Phosphoribosyl-AMP cyclohydrolase, an enzyme of histidine biosynthesis, is the target here, and an antibody Fv is the binder. The target site mixes charge with grease: lysines 41, 57 and 69 sit among glutamates 37, 60, 67 and 70, with Val68, Ile65, Ile71 and the ring of Tyr44 between them. A binder must cover the greasy parts without stranding the charges. How can its loops do both? Structures and verdicts alike are computed, not measured, so whether any design really binds is unknown.

Target sequence: MVELDFEKLGGLIPVIAQDYKTNEVLMMAFMNSESWEMTAKTGYVHYWSRSRNCLWKKGESSGNIQEVKEIRVDCDSDCILIKINQIGDAACHTGYRSCFYKKVEGDKIIISGSKVFDPAEKYAGVNGDIK
Starting design: VH: EVQLQESGPSLVKPSQTLSLTCSVTGDSFDFFFWSWIRKFPGNKLEYMGYINNFGFIEYHPSLKSRISITRDTSKNQHYLQLSSVTTEDTATYYCANMGEKYWGEGTLVTVSA VL: DIVLTQSPATLSVTPGDSVSLSCRASQSVGSYLHWYQQKSHESPRLLIKYAKTLESGIPSRFSGSGSGTDFTLSINSVETEDFGMYFCQQIYDPPKTFGGGTKLEIK

This is the structural model for those sequences.
Amino acid sequence: MVELDFEKLGGLIPVIAQDYKTNEVLMMAFMNSESWEMTAKTGYVHYWSRSRNCLWKKGESSGNIQEVKEIRVDCDSDCILIKINQIGDAACHTGYRSCFYKKVEGDKIIISGSKVFDPAEKYAGVNGDIK
Amino acid sequence: EVQLQESGPSLVKPSQTLSLTCSVTGDSFDFFFWSWIRKFPGNKLEYMGYINNFGFIEYHPSLKSRISITRDTSKNQHYLQLSSVTTEDTATYYCANMGEKYWGEGTLVTVSA
Amino acid sequence: DIVLTQSPATLSVTPGDSVSLSCRASQSVGSYLHWYQQKSHESPRLLIKYAKTLESGIPSRFSGSGSGTDFTLSINSVETEDFGMYFCQQIYDPPKTFGGGTKLEIK
Repeated sequence: MVELDFEKLGGLIPVIAQDYKTNEVLMMAFMNSESWEMTAKTGYVHYWSRSRNCLWKKGESSGNIQEVKEIRVDCDSDCILIKINQIGDAACHTGYRSCFYKKVEGDKIIISGSKVFDPAEKYAGVNGDIK
Repeated sequence: EVQLQESGPSLVKPSQTLSLTCSVTGDSFDFFFWSWIRKFPGNKLEYMGYINNFGFIEYHPSLKSRISITRDTSKNQHYLQLSSVTTEDTATYYCANMGEKYWGEGTLVTVSA
Repeated sequence: DIVLTQSPATLSVTPGDSVSLSCRASQSVGSYLHWYQQKSHESPRLLIKYAKTLESGIPSRFSGSGSGTDFTLSINSVETEDFGMYFCQQIYDPPKTFGGGTKLEIK
């Protein structure tokens, strides 16, 4: 079993999710030891929601599940890079392929990303925050 | 393309250990889960358990005292051992990989005196 | 264990009909539900993963819908090759479990 350093961030490690085919960075989130174990056991990504203080089974309601293809650990074992297959093509609840769809350009923020679906249509009748 | 094939005895006596081998061929780094499923007479499917690349093992609770799933990655094989079999273990046994996307052809095992 | 109840047990149809098969879970499984087809003397074939995502190589006449506890597999204009058993499987909470199946047969 891989040993991770959860102590540096109070039980959490940062996780970068990357498209396994294109290497596009799709999102960043956090794991605690429980969400790490569930990810490793099941092969689909589980995060820890800091705002809800609970396990976040990614894509549970949306179906935008993240299949694990490869896991890499950084040099001091306190950050994870997970290469994933993103089911439903969108990693972000806003409907974009990547959560990093806002580009800093000078002193402005511009939208620069691929929108996959309209959240108003997909999440009709769903009130929960996914992250 | 990925192909899976079960091999082992088709007849096992009660109280013996059922031992099956799953051989996997084809190129894929998707060989993440190594699992066994069985289908009873009457079309009931039971997920027996898995071992994965991180060494996690999960068995169906009703089988936990009798089941062992192991793998040999150098041979691209994984193995099922089910001890103390009874006639209730008569079933078609399938191996599967990659979240049950790839299934073997299945092998009927009859437990009979 | 999460119990999956499939209905109807048998569905008799004529090629060209459109059908819907039901799978109901004893508790929420979110979108962690797969659909399989199994024809006589063949292994199960994954059709739909994660409730709605069509597996590569599966004809577009198959579709899945639902989340939580109620799920539907739909076949638009059944073809003769579609007759056989259909199973749902939840992968939300161990042990992974299968439904009892629906037999789709020619009328």

Numbering runs sequentially along each chain. Binder residues are marked heavy or light; unmarked residues belong to the target. The starting design is the first incumbent, and each mutant is compared with the incumbent of the moment.

Problem. A mutant carries tyrosine in place of heavy Phe33, leucine in place of heavy Phe54, leucine in place of light Tyr32 and asparagine in place of light Tyr50. Heavy Phe33 lies against Lys41, Thr42 and Gly43, and heavy Phe54 against Ala40 and Ile71. Light Tyr32 covers Tyr44, Lys57, Glu60 and Ile65 and hydrogen-bonds to the backbone of Lys58; light Tyr50 covers Ile65, Glu67 and Ile87 and hydrogen-bonds to Glu67. Do these mutations undermine what the incumbent is predicted to do well?

Solution. Yes, by a large predicted margin; the incumbent stays. The model settles on no reliable placement, so there are no new contacts to read. Losing two light-chain tyrosines, ring and hydroxyl together, may contribute, but no single mutation can be blamed.

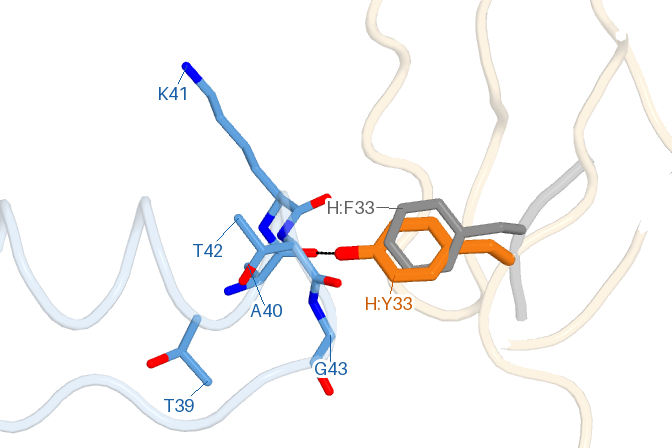
Tyrosine in place of heavy Phe33, with the old side chain in gray, the new one in orange and target residues including Lys41, Thr42 and Gly43 in blue. Here and below, any dashes link polar atoms that lie close in one sampled model; the discussion ignores those that don't recur across predictions.

Problem. Tryptophan replaces heavy Tyr50, whose side chain hydrogen-bonds to the backbone of Lys41. Threonine replaces light Ser31, which hydrogen-bonds to the backbone of Glu60 through both its own backbone and its side chain. Do the mutations improve predicted binding, or are they a liability?

Solution. They are a predicted liability, and the incumbent stays. Heavy Trp50 rests against Lys41 without the hydrogen bond, and light Thr31 only grazes Gly59, Glu60, Gly63 and Ile65. The lost hydrogen bonds probably outweigh the added bulk.

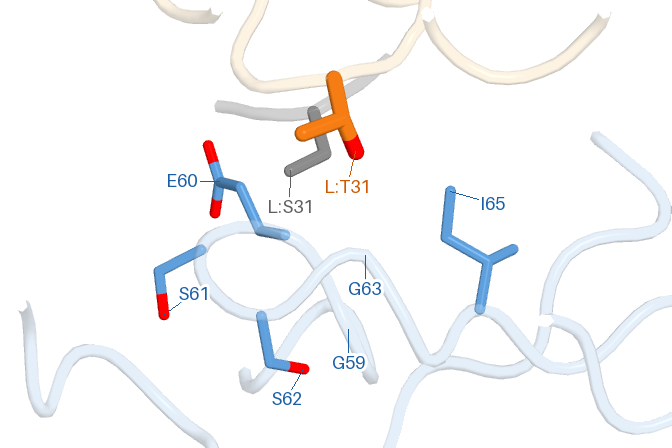
Threonine in place of light Ser31, near Glu60, Gly63 and Ile65.

Problem. Aspartate replaces heavy Phe56, which covers Met1, Glu37, Ala40 and Lys41. In the light chain, leucine replaces Ser31 and arginine replaces Tyr32, both with the contacts already described, and aspartate replaces Tyr92, which lies on Lys57 and Glu60, with a backbone hydrogen bond to the first and a side-chain one to the second. Rate the set as positive, negative or null for predicted affinity.

Solution. Negative, most likely, and strongly so; the incumbent stays. Again the model finds no dependable placement. Light Asp92 would bring negative charge towards Glu60, and light Arg32 positive charge towards Lys57, so repulsion is a plausible factor.

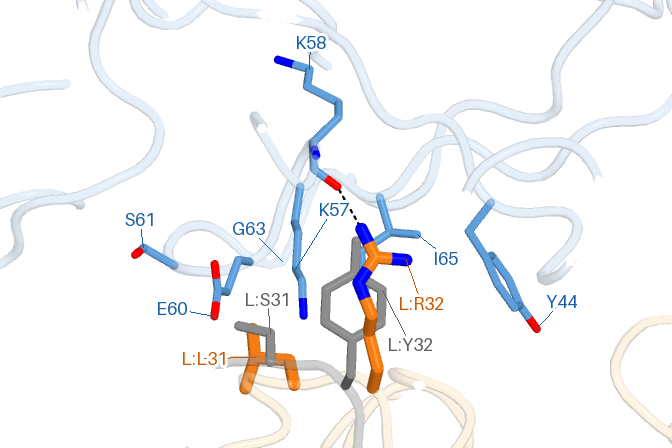
Arginine in place of light Tyr32 and leucine in place of light Ser31, with Tyr44, Lys57 and Glu60 among the target residues.

Problem. Threonine replaces light Ile91, which lies on Tyr44 and reaches it with a backbone hydrogen bond. Leucine replaces light Pro94, which has no lasting contact. Is this mutant expected to bind less well than the incumbent?

Solution. No, it is expected to bind better, and it becomes the incumbent with both mutations. Light Thr91 stays on Tyr44 and now hydrogen-bonds through its side chain; light Leu94 just brushes Lys41. The gain comes despite losses: light Ser31 gives up its backbone-to-backbone bond with Glu60, and light Tyr32 its bond to Lys58 and its contact with Glu60. A polar side chain probably suits the tyrosine's hydroxyl, though the two mutations are not separated.

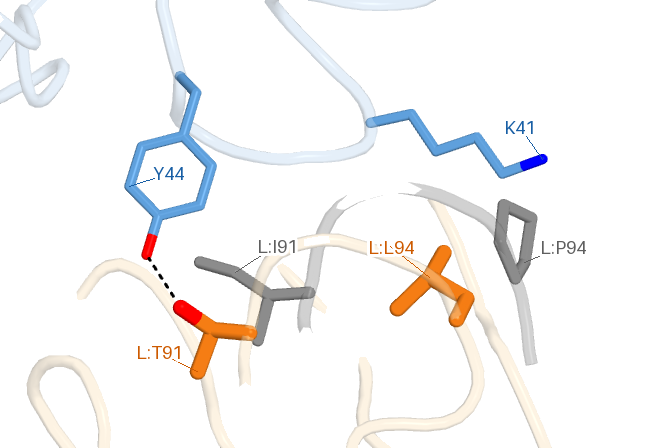
Threonine in place of light Ile91 and leucine in place of light Pro94, beside Tyr44 and Lys41.

Problem. Arginine replaces heavy Phe32, which now covers Gly43 and Val68. Valine replaces heavy Phe54 (on Ala40 and Ile71), leucine replaces heavy Phe56 (on Met1, Glu37, Ala40 and Lys41), and aspartate replaces light Tyr32 (on Tyr44, Lys57 and Ile65). Does this undermine the incumbent's predicted strengths?

Solution. Yes, severely, by prediction; the incumbent stays. No trustworthy placement emerges. Valine and leucine are smaller than phenylalanine, so poorer filling around Ala40 is a likely factor, one of several possible.

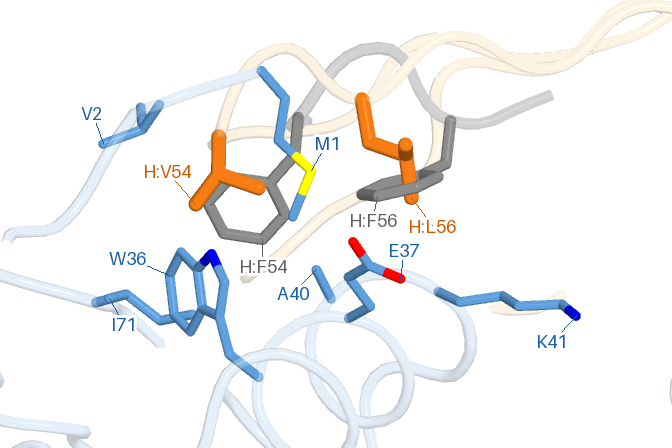
Leucine in place of heavy Phe56 and valine in place of heavy Phe54, around Met1, Ala40 and Ile71.

Problem. Arginine replaces heavy Phe29, which has no lasting contact; tyrosine replaces heavy Phe56, on its usual four residues; phenylalanine replaces heavy Glu58, which forms a salt bridge with Lys41; and alanine replaces light Ser31, now only grazing Gly63 and Ile65. Improvement or liability?

Solution. Neither; the mutant is predicted to be neutral, and the incumbent stays. Heavy Tyr56 keeps Met1 and Ala40 only, and the other three new residues hold nothing steadily. The contacts alone would suggest a loss, so they don't explain the tie.

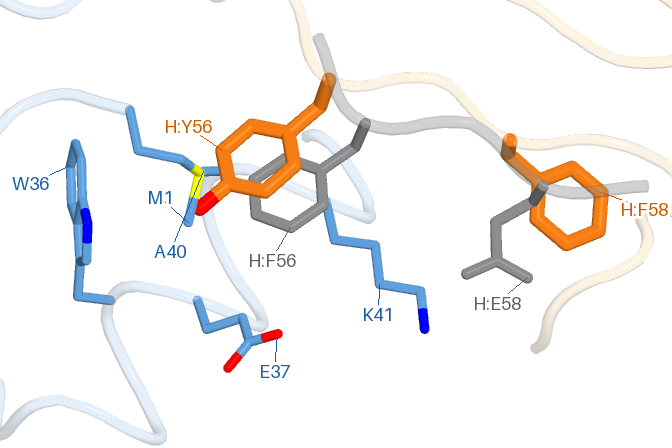
Tyrosine in place of heavy Phe56 and phenylalanine in place of heavy Glu58, near Met1, Ala40 and Lys41.

Problem. Glycine replaces heavy Phe29, still without a lasting contact, and tyrosine replaces heavy Phe56 on Met1, Glu37, Ala40 and Lys41. Positive, negative or null for predicted affinity?

Solution. Null, most likely; the incumbent stays. Heavy Tyr56 keeps all four contacts, and heavy Gly29 makes none. Tyrosine is aromatic and close to phenylalanine in size, which probably explains the even result.

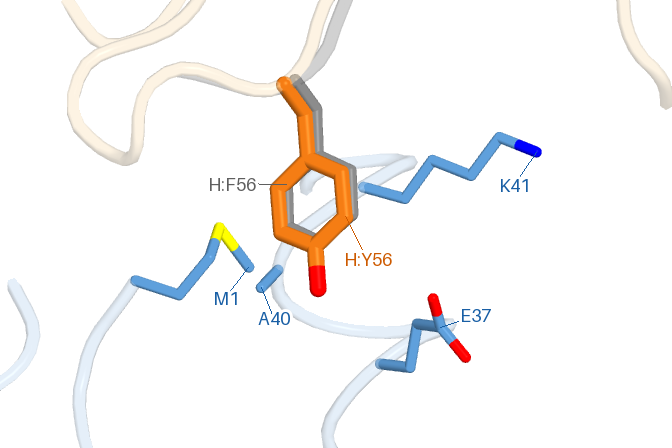
Tyrosine in place of heavy Phe56, over Met1, Glu37, Ala40 and Lys41.

Problem. Tyrosine replaces heavy Asp30, whose salt bridge with Lys69 in the starting design is no longer present in the incumbent. Isoleucine replaces heavy Phe32, on Gly43 and Val68. Would this mutant be expected to bind less well?

Solution. No, better, by prediction; both mutations carry forward in the new incumbent. Heavy Tyr30 lies on Tyr20 and Lys69, heavy Ile32 on Val68 and Lys69, and heavy Phe54 gains Val68. New aromatic and greasy contact is the likely reason, shared between the two mutations.

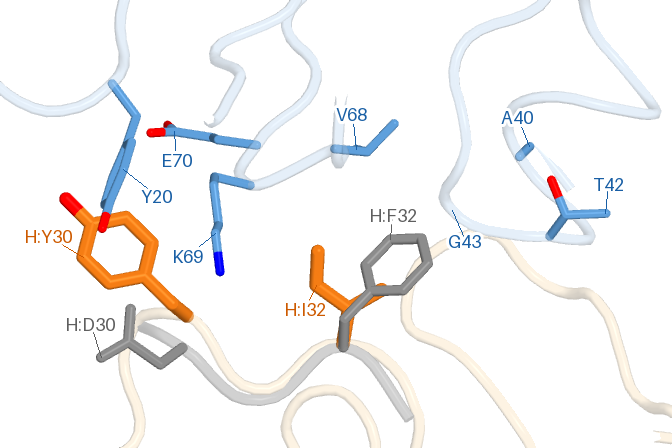
Isoleucine in place of heavy Phe32 and tyrosine in place of heavy Asp30, near Tyr20, Val68 and Lys69.

Problem. Histidine replaces heavy Tyr30, on Tyr20 and Lys69. In the light chain, leucine replaces Gly30, which grazes Glu60; phenylalanine replaces Tyr32, on Tyr44, Lys57 and Ile65; and phenylalanine replaces Tyr92, which bonds to Lys57 through its backbone and to Glu60 through its side chain. Do these undermine the incumbent's predicted strengths?

Solution. Yes, by a large predicted margin; the incumbent stays. Heavy His30 keeps Tyr20 and bonds to the backbone of Lys69, light Leu30 covers Glu60, and light Phe32 keeps its contacts. But light Phe92 only skims Lys57 and Glu60, light Tyr50 loses a hydrogen bond to Tyr44, and light Thr91 loses its packing there. Phenylalanine has no hydroxyl to bond with Glu60, a likely part of the cost.

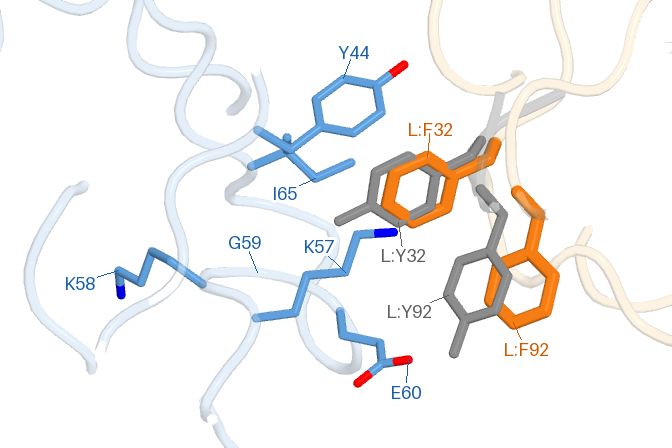
Phenylalanine in place of light Tyr32 and of light Tyr92, near Tyr44, Lys57 and Glu60.

Problem. Valine replaces heavy Ile32, on Val68 and Lys69. Leucine replaces light Tyr50, which lies on Tyr44, Ile65, Glu67 and Ile87 and hydrogen-bonds to Tyr44 and Glu67. Improvement or liability?

Solution. A serious liability, by prediction; the incumbent stays. Heavy Val32 keeps only Lys69. Light Leu50 still covers all four residues but makes no hydrogen bond, and light Tyr92 loses its backbone bond to Lys57 and its packing against Glu60. Leucine's lack of any polar group probably matters.

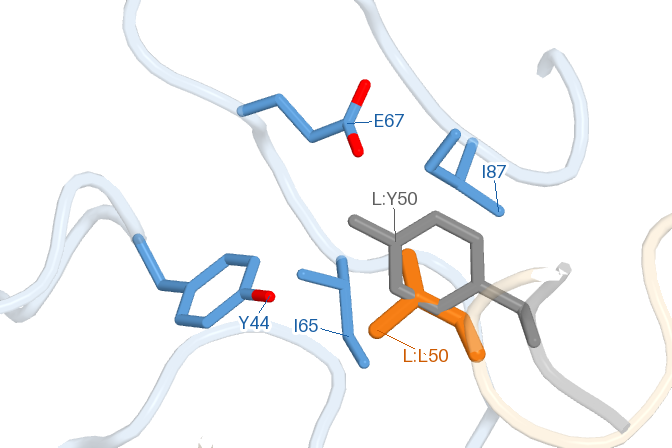
Leucine in place of light Tyr50, among Tyr44, Ile65, Glu67 and Ile87.

Problem. Methionine replaces heavy Ile32, and phenylalanine replaces light Tyr50; the incumbent's contacts at both are as just described. Positive, negative or null for predicted affinity?

Solution. Negative, most likely, and by a wide margin; the incumbent stays. Light Phe50 keeps the packing but neither hydrogen bond. Heavy Met32 holds nothing steadily, heavy Phe54 loses Val68, and light Thr91 loses its packing on Tyr44. The missing hydroxyl at light 50 is a likely cause, though heavy Met32 may share the blame.

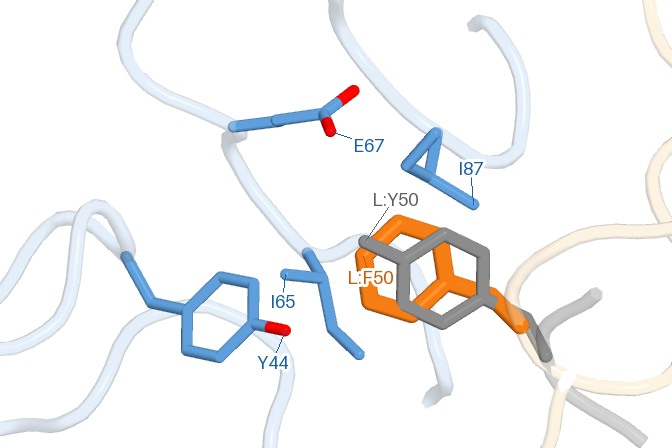
Phenylalanine in place of light Tyr50, among Tyr44, Ile65, Glu67 and Ile87.

Problem. Alanine replaces heavy Tyr30 (on Tyr20 and Lys69), serine replaces heavy Ile32 (on Val68 and Lys69), histidine replaces light Tyr50 (bonded to Tyr44 and Glu67), and proline replaces light Thr91 (bonded to and lying on Tyr44). Is the mutant expected to bind less well?

Solution. Yes, less well; the incumbent stays. Heavy Ala30 shifts to Glu70, and heavy Ser32 holds nothing. Light His50 keeps its bond to Tyr44 but loses Glu67, and light Pro91 keeps only packing. Heavy Phe31 gains Gly43, Val68 and a backbone-to-backbone bond with Lys69, while heavy Phe54 loses Val68. The new contacts apparently don't repay the lost ones.

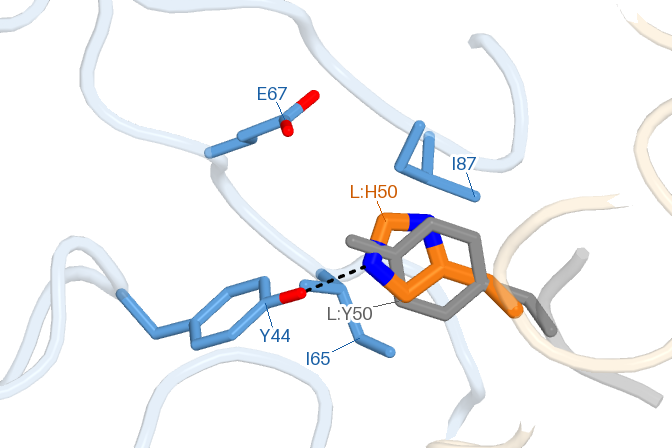
Histidine in place of light Tyr50, among Tyr44, Ile65, Glu67 and Ile87.

Problem. Histidine replaces light Tyr32, on Tyr44, Lys57 and Ile65, and lysine replaces light Tyr92, bonded to Lys57 and Glu60. Do they undermine the incumbent's predicted strengths?

Solution. Yes, heavily, by prediction; the incumbent stays. Light His32 keeps its packing and adds a hydrogen bond to Lys57, and light Lys92 forms a salt bridge with Glu60. Yet the backbone bond from light 92 to Lys57 goes, as do light Tyr50's bond to Tyr44 and light Thr91's packing there. A matched charge seems not to make up for these losses.

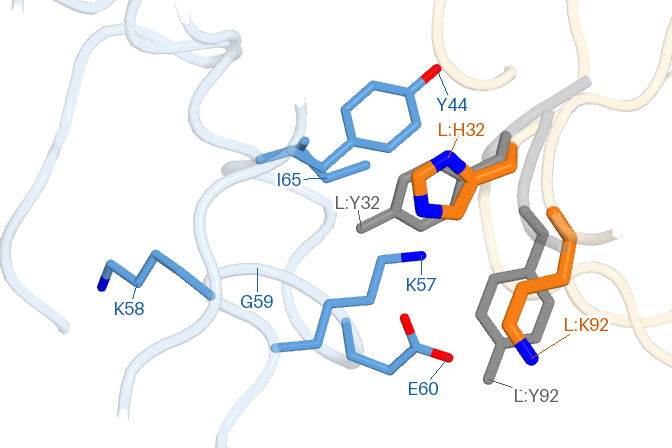
Histidine in place of light Tyr32 and lysine in place of light Tyr92, near Tyr44, Lys57 and Glu60.

Problem. Leucine replaces heavy Phe33, on Lys41, Thr42 and Gly43, and proline replaces light Thr91, bonded to and lying on Tyr44. Improvement or liability?

Solution. A large liability, by prediction; the incumbent stays. Heavy Leu33 merely skims Lys41 and Thr42, and light Pro91 keeps its packing without the hydrogen bond. Heavy Phe54 loses Val68, and light Tyr92 its backbone bond to Lys57. Leucine is smaller than phenylalanine and has no ring, a probable but not isolated cause.

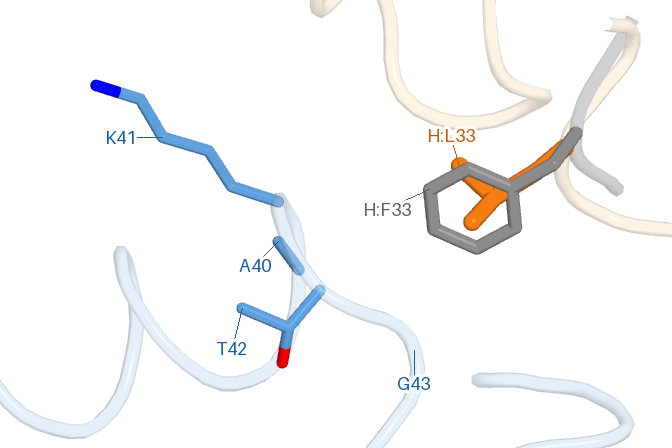
Leucine in place of heavy Phe33, near Lys41, Thr42 and Gly43.

Problem. Four heavy-chain mutations come together: glutamate in place of Phe29, which now lies on Glu70; tyrosine in place of Phe56, on Met1, Glu37, Ala40 and Lys41; phenylalanine in place of Glu58, salt-bridged to Lys41; and asparagine in place of Gly99, which touches nothing steadily. Positive, negative or null for predicted affinity?

Solution. Positive, most likely; all four carry forward in the new incumbent. Heavy Tyr56 keeps its contacts, heavy Phe58 loses Lys41, and heavy Glu29 sits uneasily near Glu70, negative beside negative. Heavy Asn99 gains a hydrogen bond to Glu67. That bond is the one clear gain and so a likely contributor, but nothing isolates it.

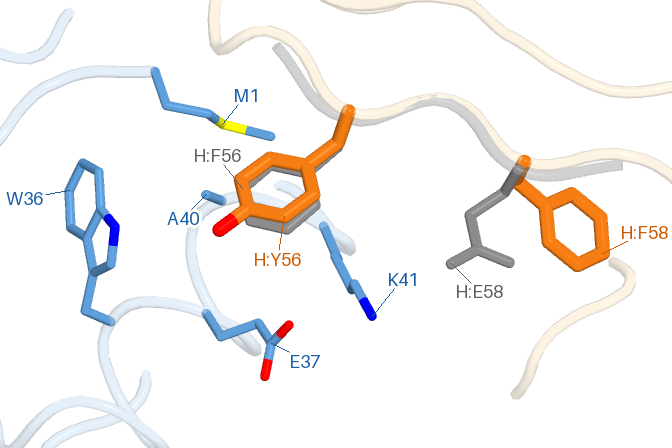
Tyrosine in place of heavy Phe56 and phenylalanine in place of heavy Glu58, near Met1, Glu37, Ala40 and Lys41.

Problem. Glutamate replaces heavy Tyr30 (on Tyr20 and Lys69), lysine replaces heavy Ile32 (on Val68 and Lys69), arginine replaces heavy Met98 (grazing Lys69), and tryptophan replaces light Tyr32 (on Tyr44, Lys57 and Ile65). Is the mutant expected to bind less well?

Solution. No, about as well; the incumbent stays. Heavy Glu30 only skims Lys69, and heavy Lys32 holds nothing. Heavy Arg98 bonds to the backbones of Gly43 and Val68, light Trp32 adds Gly59 and Glu60, heavy Phe31 gains Ala40 and Gly43, and heavy Glu29 swings from Glu70 to a salt bridge with Lys69. Light Thr91 loses its packing on Tyr44. Gains and losses probably cancel.

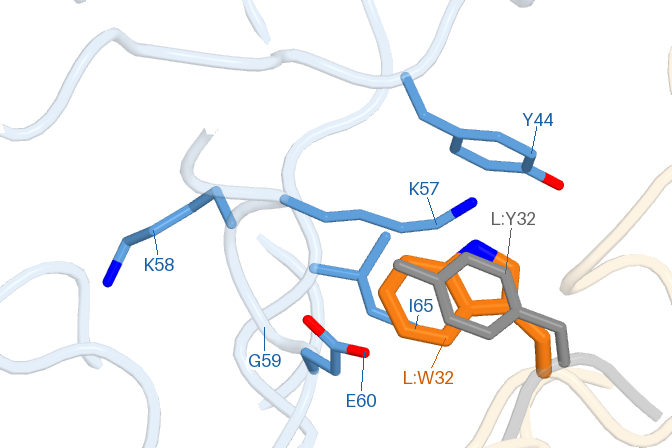
Tryptophan in place of light Tyr32, near Tyr44, Lys57, Gly59 and Glu60.

Problem. Asparagine replaces light Tyr92, bonded to Lys57 and Glu60, and threonine replaces light Asp93, which has no lasting contact. Do they undermine the incumbent's predicted strengths?

Solution. No, the mutant is predicted to keep pace; the incumbent stays. Light Asn92 hydrogen-bonds to Lys57 through its side chain but leaves Glu60, light Thr93 touches nothing steadily, and light Tyr50 loses its bond to Tyr44. The contacts don't explain why this costs so little.

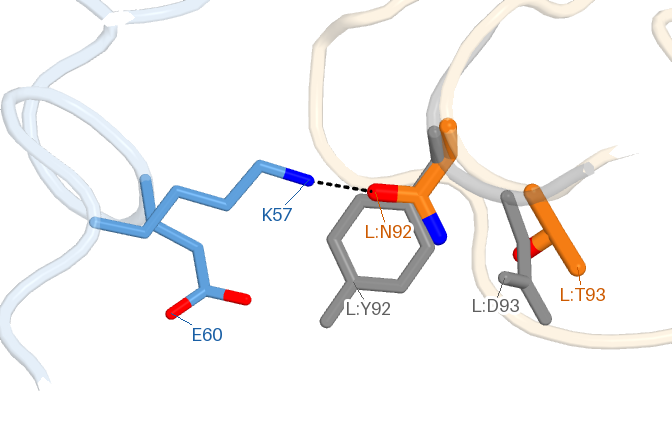
Asparagine in place of light Tyr92 and threonine in place of light Asp93, near Lys57 and Glu60.

The overall best is therefore the last incumbent, predicted to be far better than the starting design. It carries heavy Glu29, Tyr30, Ile32, Tyr56, Phe58 and Asn99, and light Thr91 and Leu94.

Final design: VH: EVQLQESGPSLVKPSQTLSLTCSVTGDSEYFIFWSWIRKFPGNKLEYMGYINNFGYIFYHPSLKSRISITRDTSKNQHYLQLSSVTTEDTATYYCANMNEKYWGEGTLVTVSA VL: DIVLTQSPATLSVTPGDSVSLSCRASQSVGSYLHWYQQKSHESPRLLIKYAKTLESGIPSRFSGSGSGTDFTLSINSVETEDFGMYFCQQTYDLPKTFGGGTKLEIK

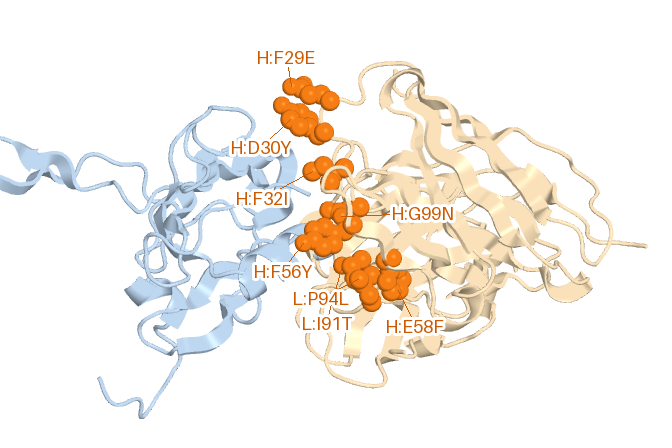
The whole final complex, with the target in pale blue, the binder in pale orange and the side chains that differ from the start as orange spheres.

What does this target want from a binder? The predictions favor aromatic side chains at heavy 33, 54 and 56, over the surface from Met1 to Gly43 and on to Ile71. Phenylalanine serves at all three and tyrosine equally well at 56, while smaller greasy replacements appear only in losing mutants. Heavy 50 favors tyrosine, which bonds to the backbone of Lys41; heavy Asn52 bonds nearby but is never tested. Beside Val68 and Lys69, tyrosine at heavy 30 and isoleucine at heavy 32 look best, though a mutant with charges at both held level with help from elsewhere.

In the light chain, tyrosine at 50 looks most demanding: it offers both a ring and a hydroxyl to Tyr44 and Glu67, and all four replacements fall in losing mutants. Light 32 favors a large aromatic, tyrosine or perhaps tryptophan. Light 91 favors threonine over proline against Tyr44. Light 92 favors tyrosine, with asparagine tolerated.

What should be avoided? Trading light-chain tyrosines for groups that fill space but lose hydrogen bonds, and counting on a new salt bridge to repay lost contacts. The bridge from heavy Glu58 to Lys41 even appears dispensable. Since most mutations were tested in company, these remain leanings, not rules.